The starting design is an 85-residue minibinder that lays its first and third helices against a rhodanese-like domain-containing protein from Bacteroidota.

Target sequence: MKRTIASLLFLAGTFVACSQTPLWTKDQLMPTKDLAEKIKTNAKDKPIILNVGPMELIKTAVEVGRATSVTGIEKIKSTVAMENKNKVVVVYCGCCSYASCPNIKPAYDALISTGFKNAKVLELPDGIKPDWVAKGYPMEE

Starting binder sequence: DEFAMKLFDIIDKSLRKKAKKIEKKKLTKEEKMEELEDFQESQFEELKEIIEKKLGDDKERAEKILKDIKEYYAWWREGFDKLLD

This is the structural model for those sequences.
């Protein structure tokens, strides 16, 4: 009886240990309020904003498509090709949370590998509608 | 591929414009999804004709672009479905 419980705990412990590392650190995340303020004030240091999801387009954002595709990666690289490598580039998904969108990490990694050390992921834990649109933050018309 | 990137820019703009119109309609989610798919099917037939005429000698490239468009359409529907929830 007691050995059956120990076996289940061993499997659960192994599974939990494999899933404990957070995908994104605070330095890799861009707070939505900070980005919205830079857009509203037309700040000189306003980031380049890349959408890797369908649908909702943040004001001044560029739709780059699926970063899991060759065409999407080509679009990301061409969009930032003439930019200073110190420029902040923010990626987000126009349909989904940053944790569940499969296109966020490939887009981020492409920017890092291209030399954009200040690449960030927009912090949309519940997705673009609750975390951006419902807050009244700027949208591309 | 410059041609492909310009083509996807056109596709994206038209899909976003159409999807915004559909989203505002007093329709069920299923009806909205069907309208988007119908638009994509109609657009695909037009694009297929254009792509095959322009790239006719390069059949492998044309087939690859057409496959990428279908995958792009499916990805767009997946995102629209999640957005309507």
């Amino acid at each position: 009886m007691k050995r059956t419980i120990a076996s289940l705990l061993f499997l659960a412990g192994t599974f939990v240990a494999c899933s404990q590392t957070p995908l994104w650190t605070k330095d890799q995340l861009m707070p939505t309020k900070d980005l919205a303020e830079k857009i509203k004030t037309n700040a000189k240091d306003k980031p380049i904003i890349l959408n890797v999801g369908p649908m909702e387009l943040i004001k001044t954002a560029v739709e780059v498509g699926r970063a899991t595709s060759v065409t999407g990666i080509e679009k990301i690289k061409s969009t930032v090709a003439m930019e200073n490598k110190n420029k902040v580039v923010v990626v987000y998904c126009g349909c989904c949370s940053y944790a569940s969108c499969p296109n966020i990490k490939p887009a981020y990694d492409a920017l890092i590998s291209t030399g954009f050390k200040n690449a960030k992921v927009l912090e949309l834990p519940d997705g673009i509608k609750p975390d951006w649109v419902a807050k009244g933050y700027p949208m591309e018309e | 591929d410059e041609f492909a990137m310009k083509l996807f820019d056109i596709i994206d703009k038209s899909l976003r414009k159409k999807a915004k119109k559909i989203e505002k309609k007093k329709l069920t989610k299923e009806e909205k999804m069907e309208e988007l798919e119908d638009f994509q099917e109609s657009q695909f037939e037009e694009l297929k004709e254009i792509i095959e005429k322009k790239l006719g000698d390069d059949k492998e490239r044309a087939e690859k672009i057409l496959k990428d468009i279908k995958e792009y359409y499916a990805w767009w529907r997946e995102g629209f479905d999640k957005l309507l929830d």

On helix 3, the binder's W75 rests against target loop residues V52, G53, P54, G65 and R66. Its neighbours W76, F80 and L83 gather around the target's M55, joined by A19 from helix 1. Salt bridges link binder D9, R16, E23 and E71 to target K75, E63, K129 and R66, respectively. All structures and outcomes here are computed predictions, untested by experiment.

## Design 1: W75M

How does W75M affect the favourability of binding? It is predicted to fall sharply. The binder's tryptophan spans two target loops, at V52 to P54 and at G65 and R66, and with methionine no reliable bound arrangement emerges. A slim, flexible chain probably cannot replace a broad ring against this glycine-containing surface.

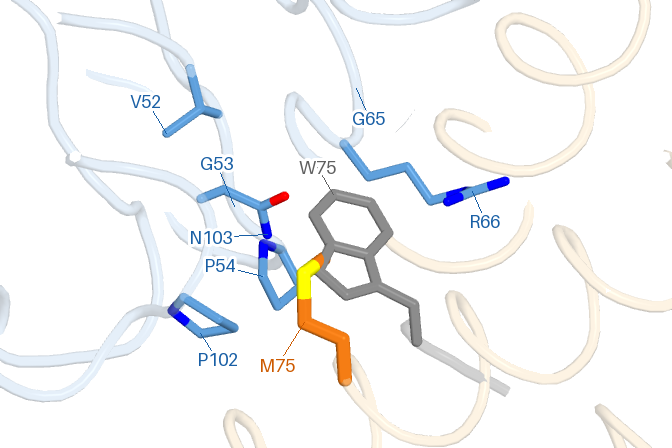
W75M is shown with the old side chain in gray, the new one in orange, and target residues including V52, G53, P54, G65 and R66 in blue. Each close-up shows one of several predicted models, with close polar atoms joined by dashes; the text counts only contacts that most of the models share.

## Design 2: M5I

What is the likely effect of M5I? Likely no real change in binding. On helix 1, isoleucine lies against target E74 and K75 just as methionine does, and binder K82 gains contact with target C96. Either nonpolar side chain seems adequate here, and the starting design stays.

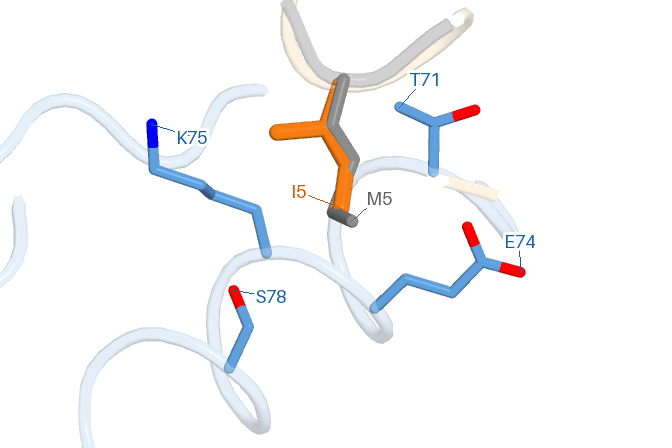
M5I is shown with target T71, E74, K75 and S78.

## Design 3: A19I

Does A19I make the binder stick better? No, predicted binding is far worse. This helix 1 alanine sits against target M55, and the variant cannot be placed on the target with confidence. A bulky, branched side chain may crowd a spot where a methyl group already fits.

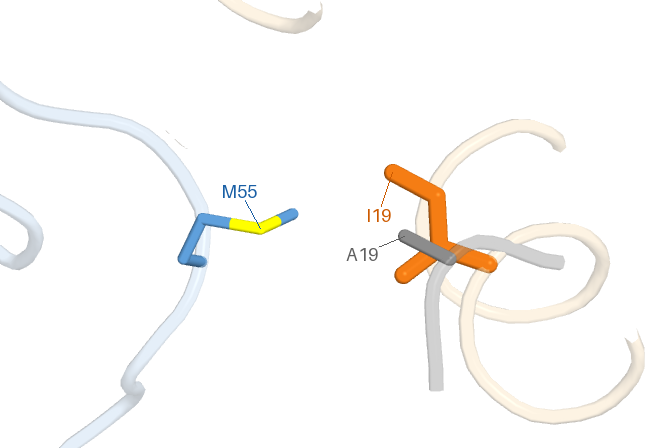
A19I is shown beside target M55.

## Design 4: D1Y/E23R/W76L

Would a colleague be justified in expecting D1Y/E23R/W76L to alter binding? Yes, it is predicted to be much weaker. Beforehand, binder D1 makes a backbone hydrogen bond to target E74, E23 pairs with target K129 despite lying near target E56, and W76 covers target P54 and M55. Afterwards there is no dependable complex. Arginine could repel K129 and leucine could leave nonpolar surface uncovered, but the mutations' effects cannot be separated.

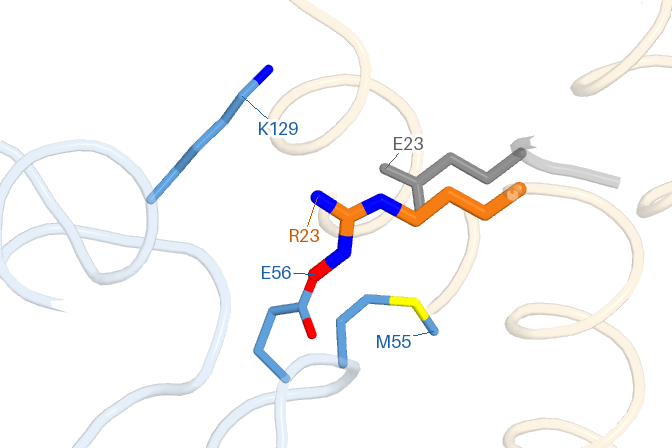
E23R is shown with target M55, E56 and K129.

## Design 5: F8V/E71G/G79S

Relative to the best design so far, is F8V/E71G/G79S tighter or looser? Looser, in the prediction. Valine scarcely reaches target T71, where phenylalanine rests, and glycine at binder position 71 gives up the salt bridge to target R66. Serine fits more closely against target P54 and C95, and binder D68 gains a hydrogen bond to T71, apparently without compensating. The new glycine may also destabilize helix 3.

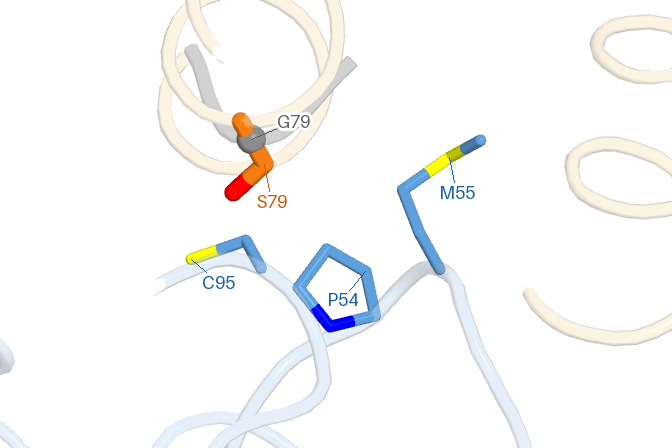
G79S is shown with target P54, M55 and C95.

## Design 6: F8W

After F8W, does the binder hold the target more or less avidly? Much less avidly, the model suggests. Phenylalanine on helix 1 leans on target T71, whereas the tryptophan variant finds no convincing placement. Both residues are aromatic, so the size or shape of the double ring may be the difficulty.

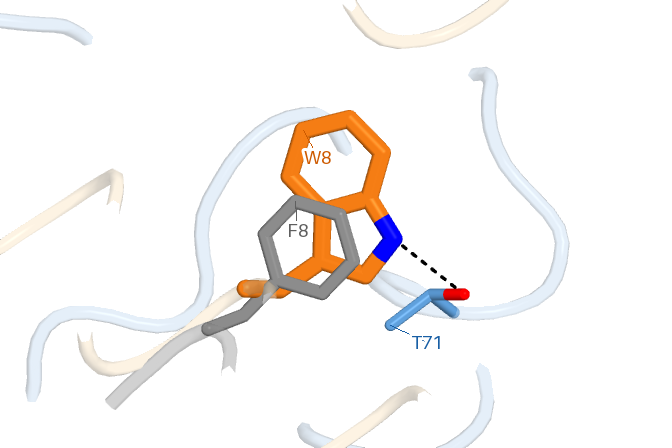
F8W is shown beside target T71.

## Design 7: D1S/M5I/Y72E

How does the favourability of binding respond to D1S/M5I/Y72E? It is predicted to rise greatly. Binder S1 keeps the backbone hydrogen bond to target E74, and I5 keeps the contacts with target E74 and K75. On helix 3, a tyrosine that only grazes target E63, G65 and R66 becomes a glutamate that forms a salt bridge with R66. Binder D68 adds a salt bridge and a backbone hydrogen bond to that arginine, while binder K82 meets target C96.

Negative charge around R66 is a plausible explanation, especially as M5I alone changes little, but Y72E is not isolated here. All three mutations carry forward in the best design so far.

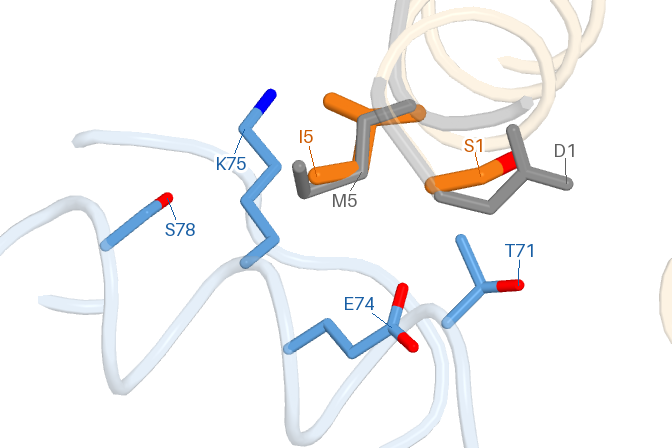
M5I and D1S are shown with target T71, E74, K75 and S78.

## Design 8: G79A

What is G79A likely to do? It likely weakens binding. Glycine on helix 3 only brushes target P54 and C95. Alanine presses against both, but binder K82 loses contact with target C96. The added methyl group may nudge the helix away, so closer local contact need not mean a better overall fit.

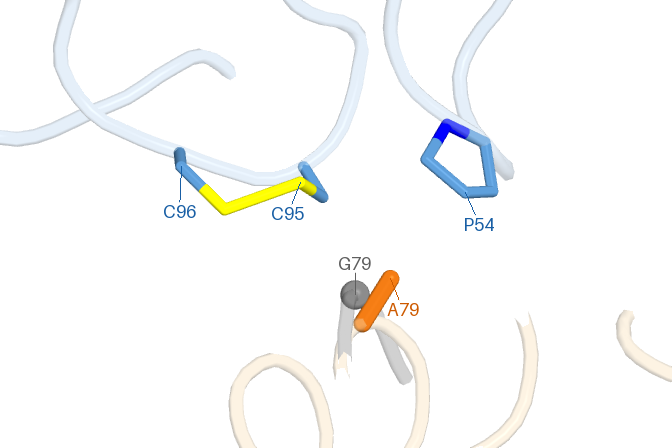
G79A is shown with target P54, C95 and C96.

## Design 9: A4K

Does A4K improve the binder's grip? No, modelled binding worsens. Neither residue makes much contact with target T71 from this helix 1 position. Elsewhere, binder I5 leaves target K75 and binder D68 loses its backbone hydrogen bond to target R66. A small shift of the binder may be responsible, costing more than it gains by separating binder D12 from the similarly charged target E63.

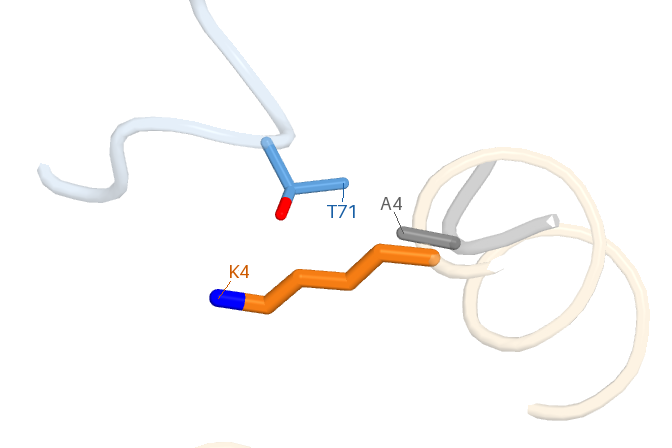
A4K is shown beside target T71.

## Design 10: E71A

Should a colleague expect E71A to bind differently from the best design so far? No, predicted binding is comparable. Alanine gives up a salt bridge and hardly reaches target R66. Binder D68 and E72 still pair with that arginine, which may make another acid redundant. The mutation is not kept.

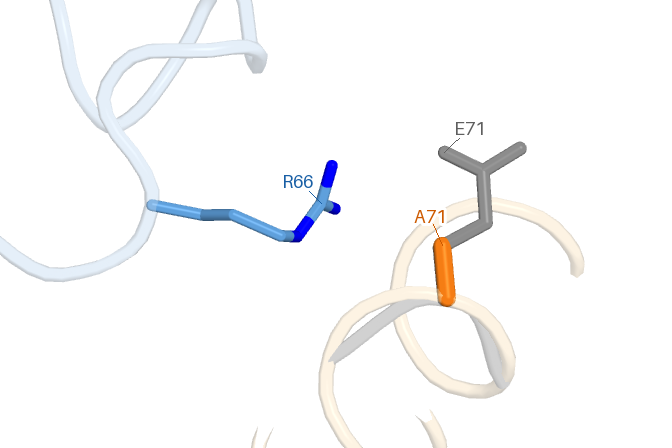
E71A is shown beside target R66.

## Design 11: E72K

Is the E72K variant a tighter or a looser binder? Far looser, as computed. The binder's glutamate pairs with target R66, and with lysine there is no trustworthy bound structure. Reversing the charge probably turns attraction into repulsion.

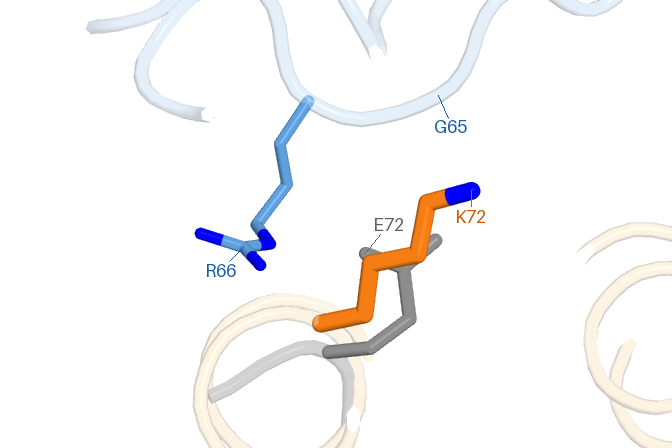
E72K, laid onto the earlier design's pose, is shown with target G65 and R66.

## Design 12: E72R

With E72R, is binding more or less avid? Much less avid, by prediction. Arginine loses the salt bridge to target R66 and merely skims target E63, V64 and G65. Binder S1 and I5 also lose their hold on the target's E74 and K75 patch. Together with the lysine result, this suggests that positive charge is poorly suited to position 72.

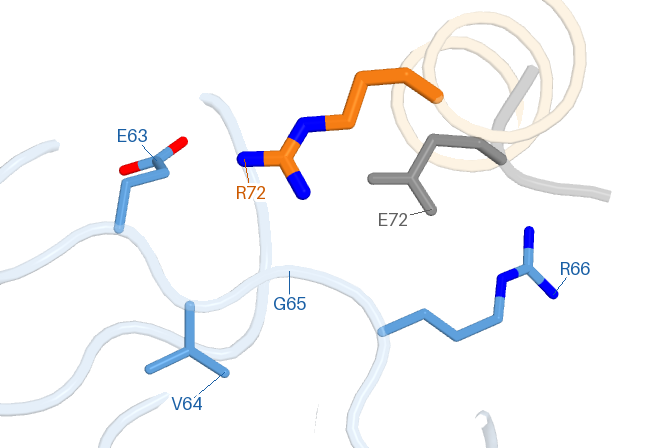
E72R is shown with target E63, V64, G65 and R66.

## Design 13: K20F

How is the favourability of binding affected by K20F? It is about unchanged in the model. On helix 1, phenylalanine keeps lysine's contact with target M55 but loses its salt bridge to target E56. Binder E23 parts from both the repelling E56 and the attracting K129 of the target, while binder L83 trades contact with target C95 for a backbone hydrogen bond to K129. These changes may cancel, and K20 stays.

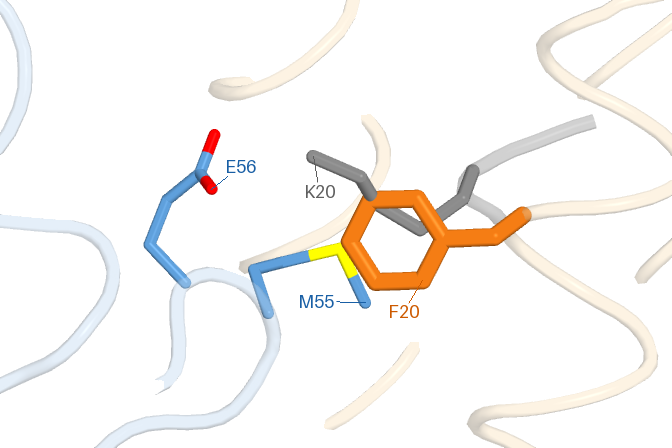
K20F is shown with target M55 and E56.

## Design 14: D12L

What is the likely effect of D12L? A predicted gain in binding. Aspartate on helix 1 holds a negative charge close to target E63. Leucine removes that charge and settles against E63 and G65, plausibly replacing repulsion with useful packing.

Binder D68 also gains a hydrogen bond to target T71, and binder E72 nestles against target R66 and hydrogen bonds to its backbone. Some contacts go: binder I5 loses target K75, and W75 no longer packs against target V52 and G65. D12L joins the best design so far.

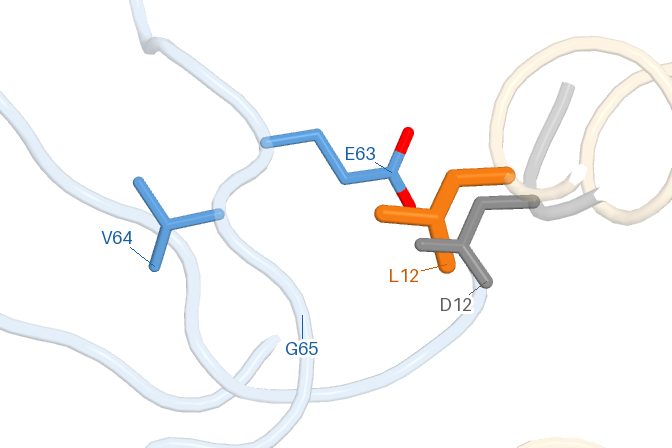
D12L is shown with target E63, V64 and G65.

## Design 15: S1G/D9L/E71Q

Does S1G/D9L/E71Q help the binder stick? No, binding is expected to weaken. Glycine preserves the backbone hydrogen bond to target E74. Leucine touches target K75 but cannot reproduce aspartate's salt bridge, and glutamine loses the bridge to target R66. Since E71A is tolerated, D9L is a reasonable suspect, although it is not tested alone.

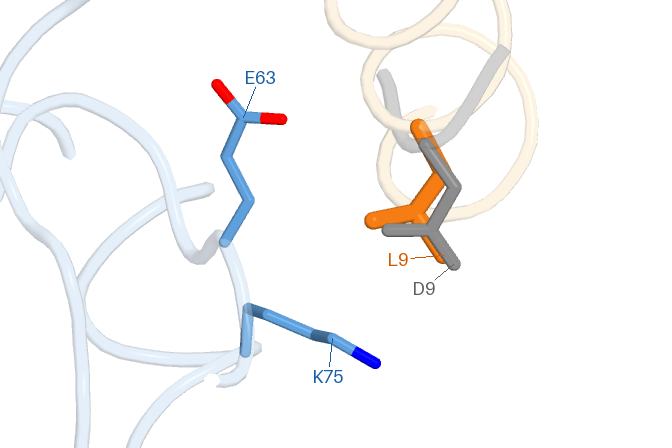
D9L is shown with target E63 and K75.

## Design 16: S1D/F8M/L12N

If a colleague asks whether S1D/F8M/L12N changes binding, what is the answer? It does, with weaker binding predicted. The backbone hydrogen bond to target E74 survives, but methionine has little contact with target T71, and asparagine little with target E63 and G65. Binder W75 regains packing against target V52 and G65 while losing its hydrogen bond to the V52 backbone and its contact with target C93. Poorer packing along helix 1 may explain the loss, though no single mutation can be blamed.

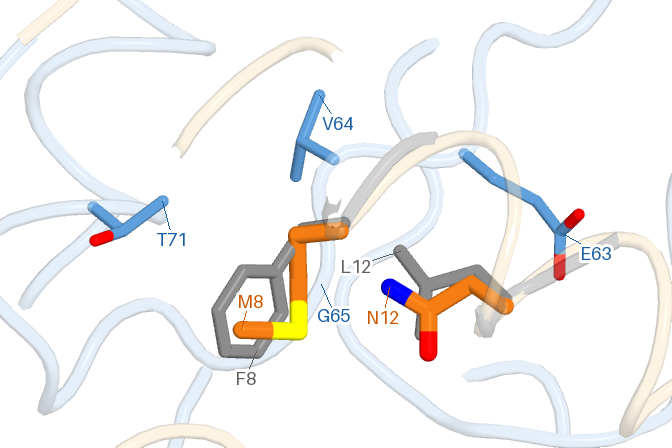
L12N and F8M are shown with target E63, V64, G65 and T71.

## What this target wants

The best design overall is design 14, which carries D1S/M5I/D12L/Y72E. It has a confidently modelled interface and is predicted to bind far better than the start.

Final binder sequence: SEFAIKLFDIILKSLRKKAKKIEKKKLTKEEKMEELEDFQESQFEELKEIIEKKLGDDKERAEKILKDIKEEYAWWREGFDKLLD

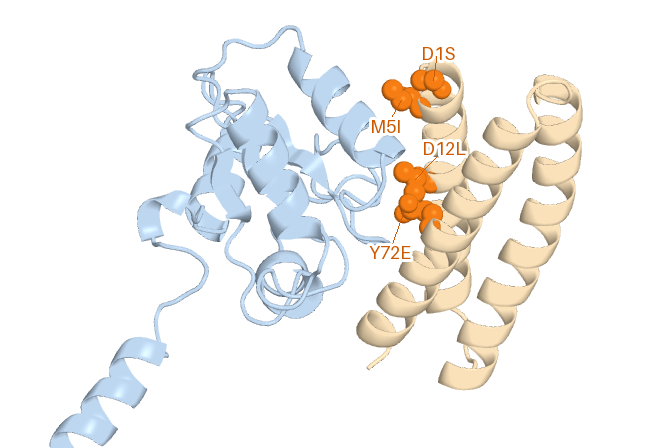
The final complex is shown with the target in pale blue, the binder in pale orange, and side chains that differ from the start as orange spheres.

The predictions favour a tryptophan at binder position 75, lying against the target's loops and hydrogen bonding to the backbone of its V52. Beside it, binder A19, W76, F80 and L83 form a nonpolar surround for target M55. Target R66 is best met by acids at binder positions 68 and 72, while the acid at 71 appears dispensable. Along helix 1, the favoured choices are phenylalanine at 8 against target T71, leucine at 12 beside target E63 and, less certainly, aspartate at 9 opposite target K75.

The predictions argue against positive charge at binder position 72, lysine at 4 and methionine in place of W75. They also discourage extra bulk where the fit already seems close: position 8 does better with phenylalanine than tryptophan, 19 with alanine than isoleucine, and 79 with glycine than alanine.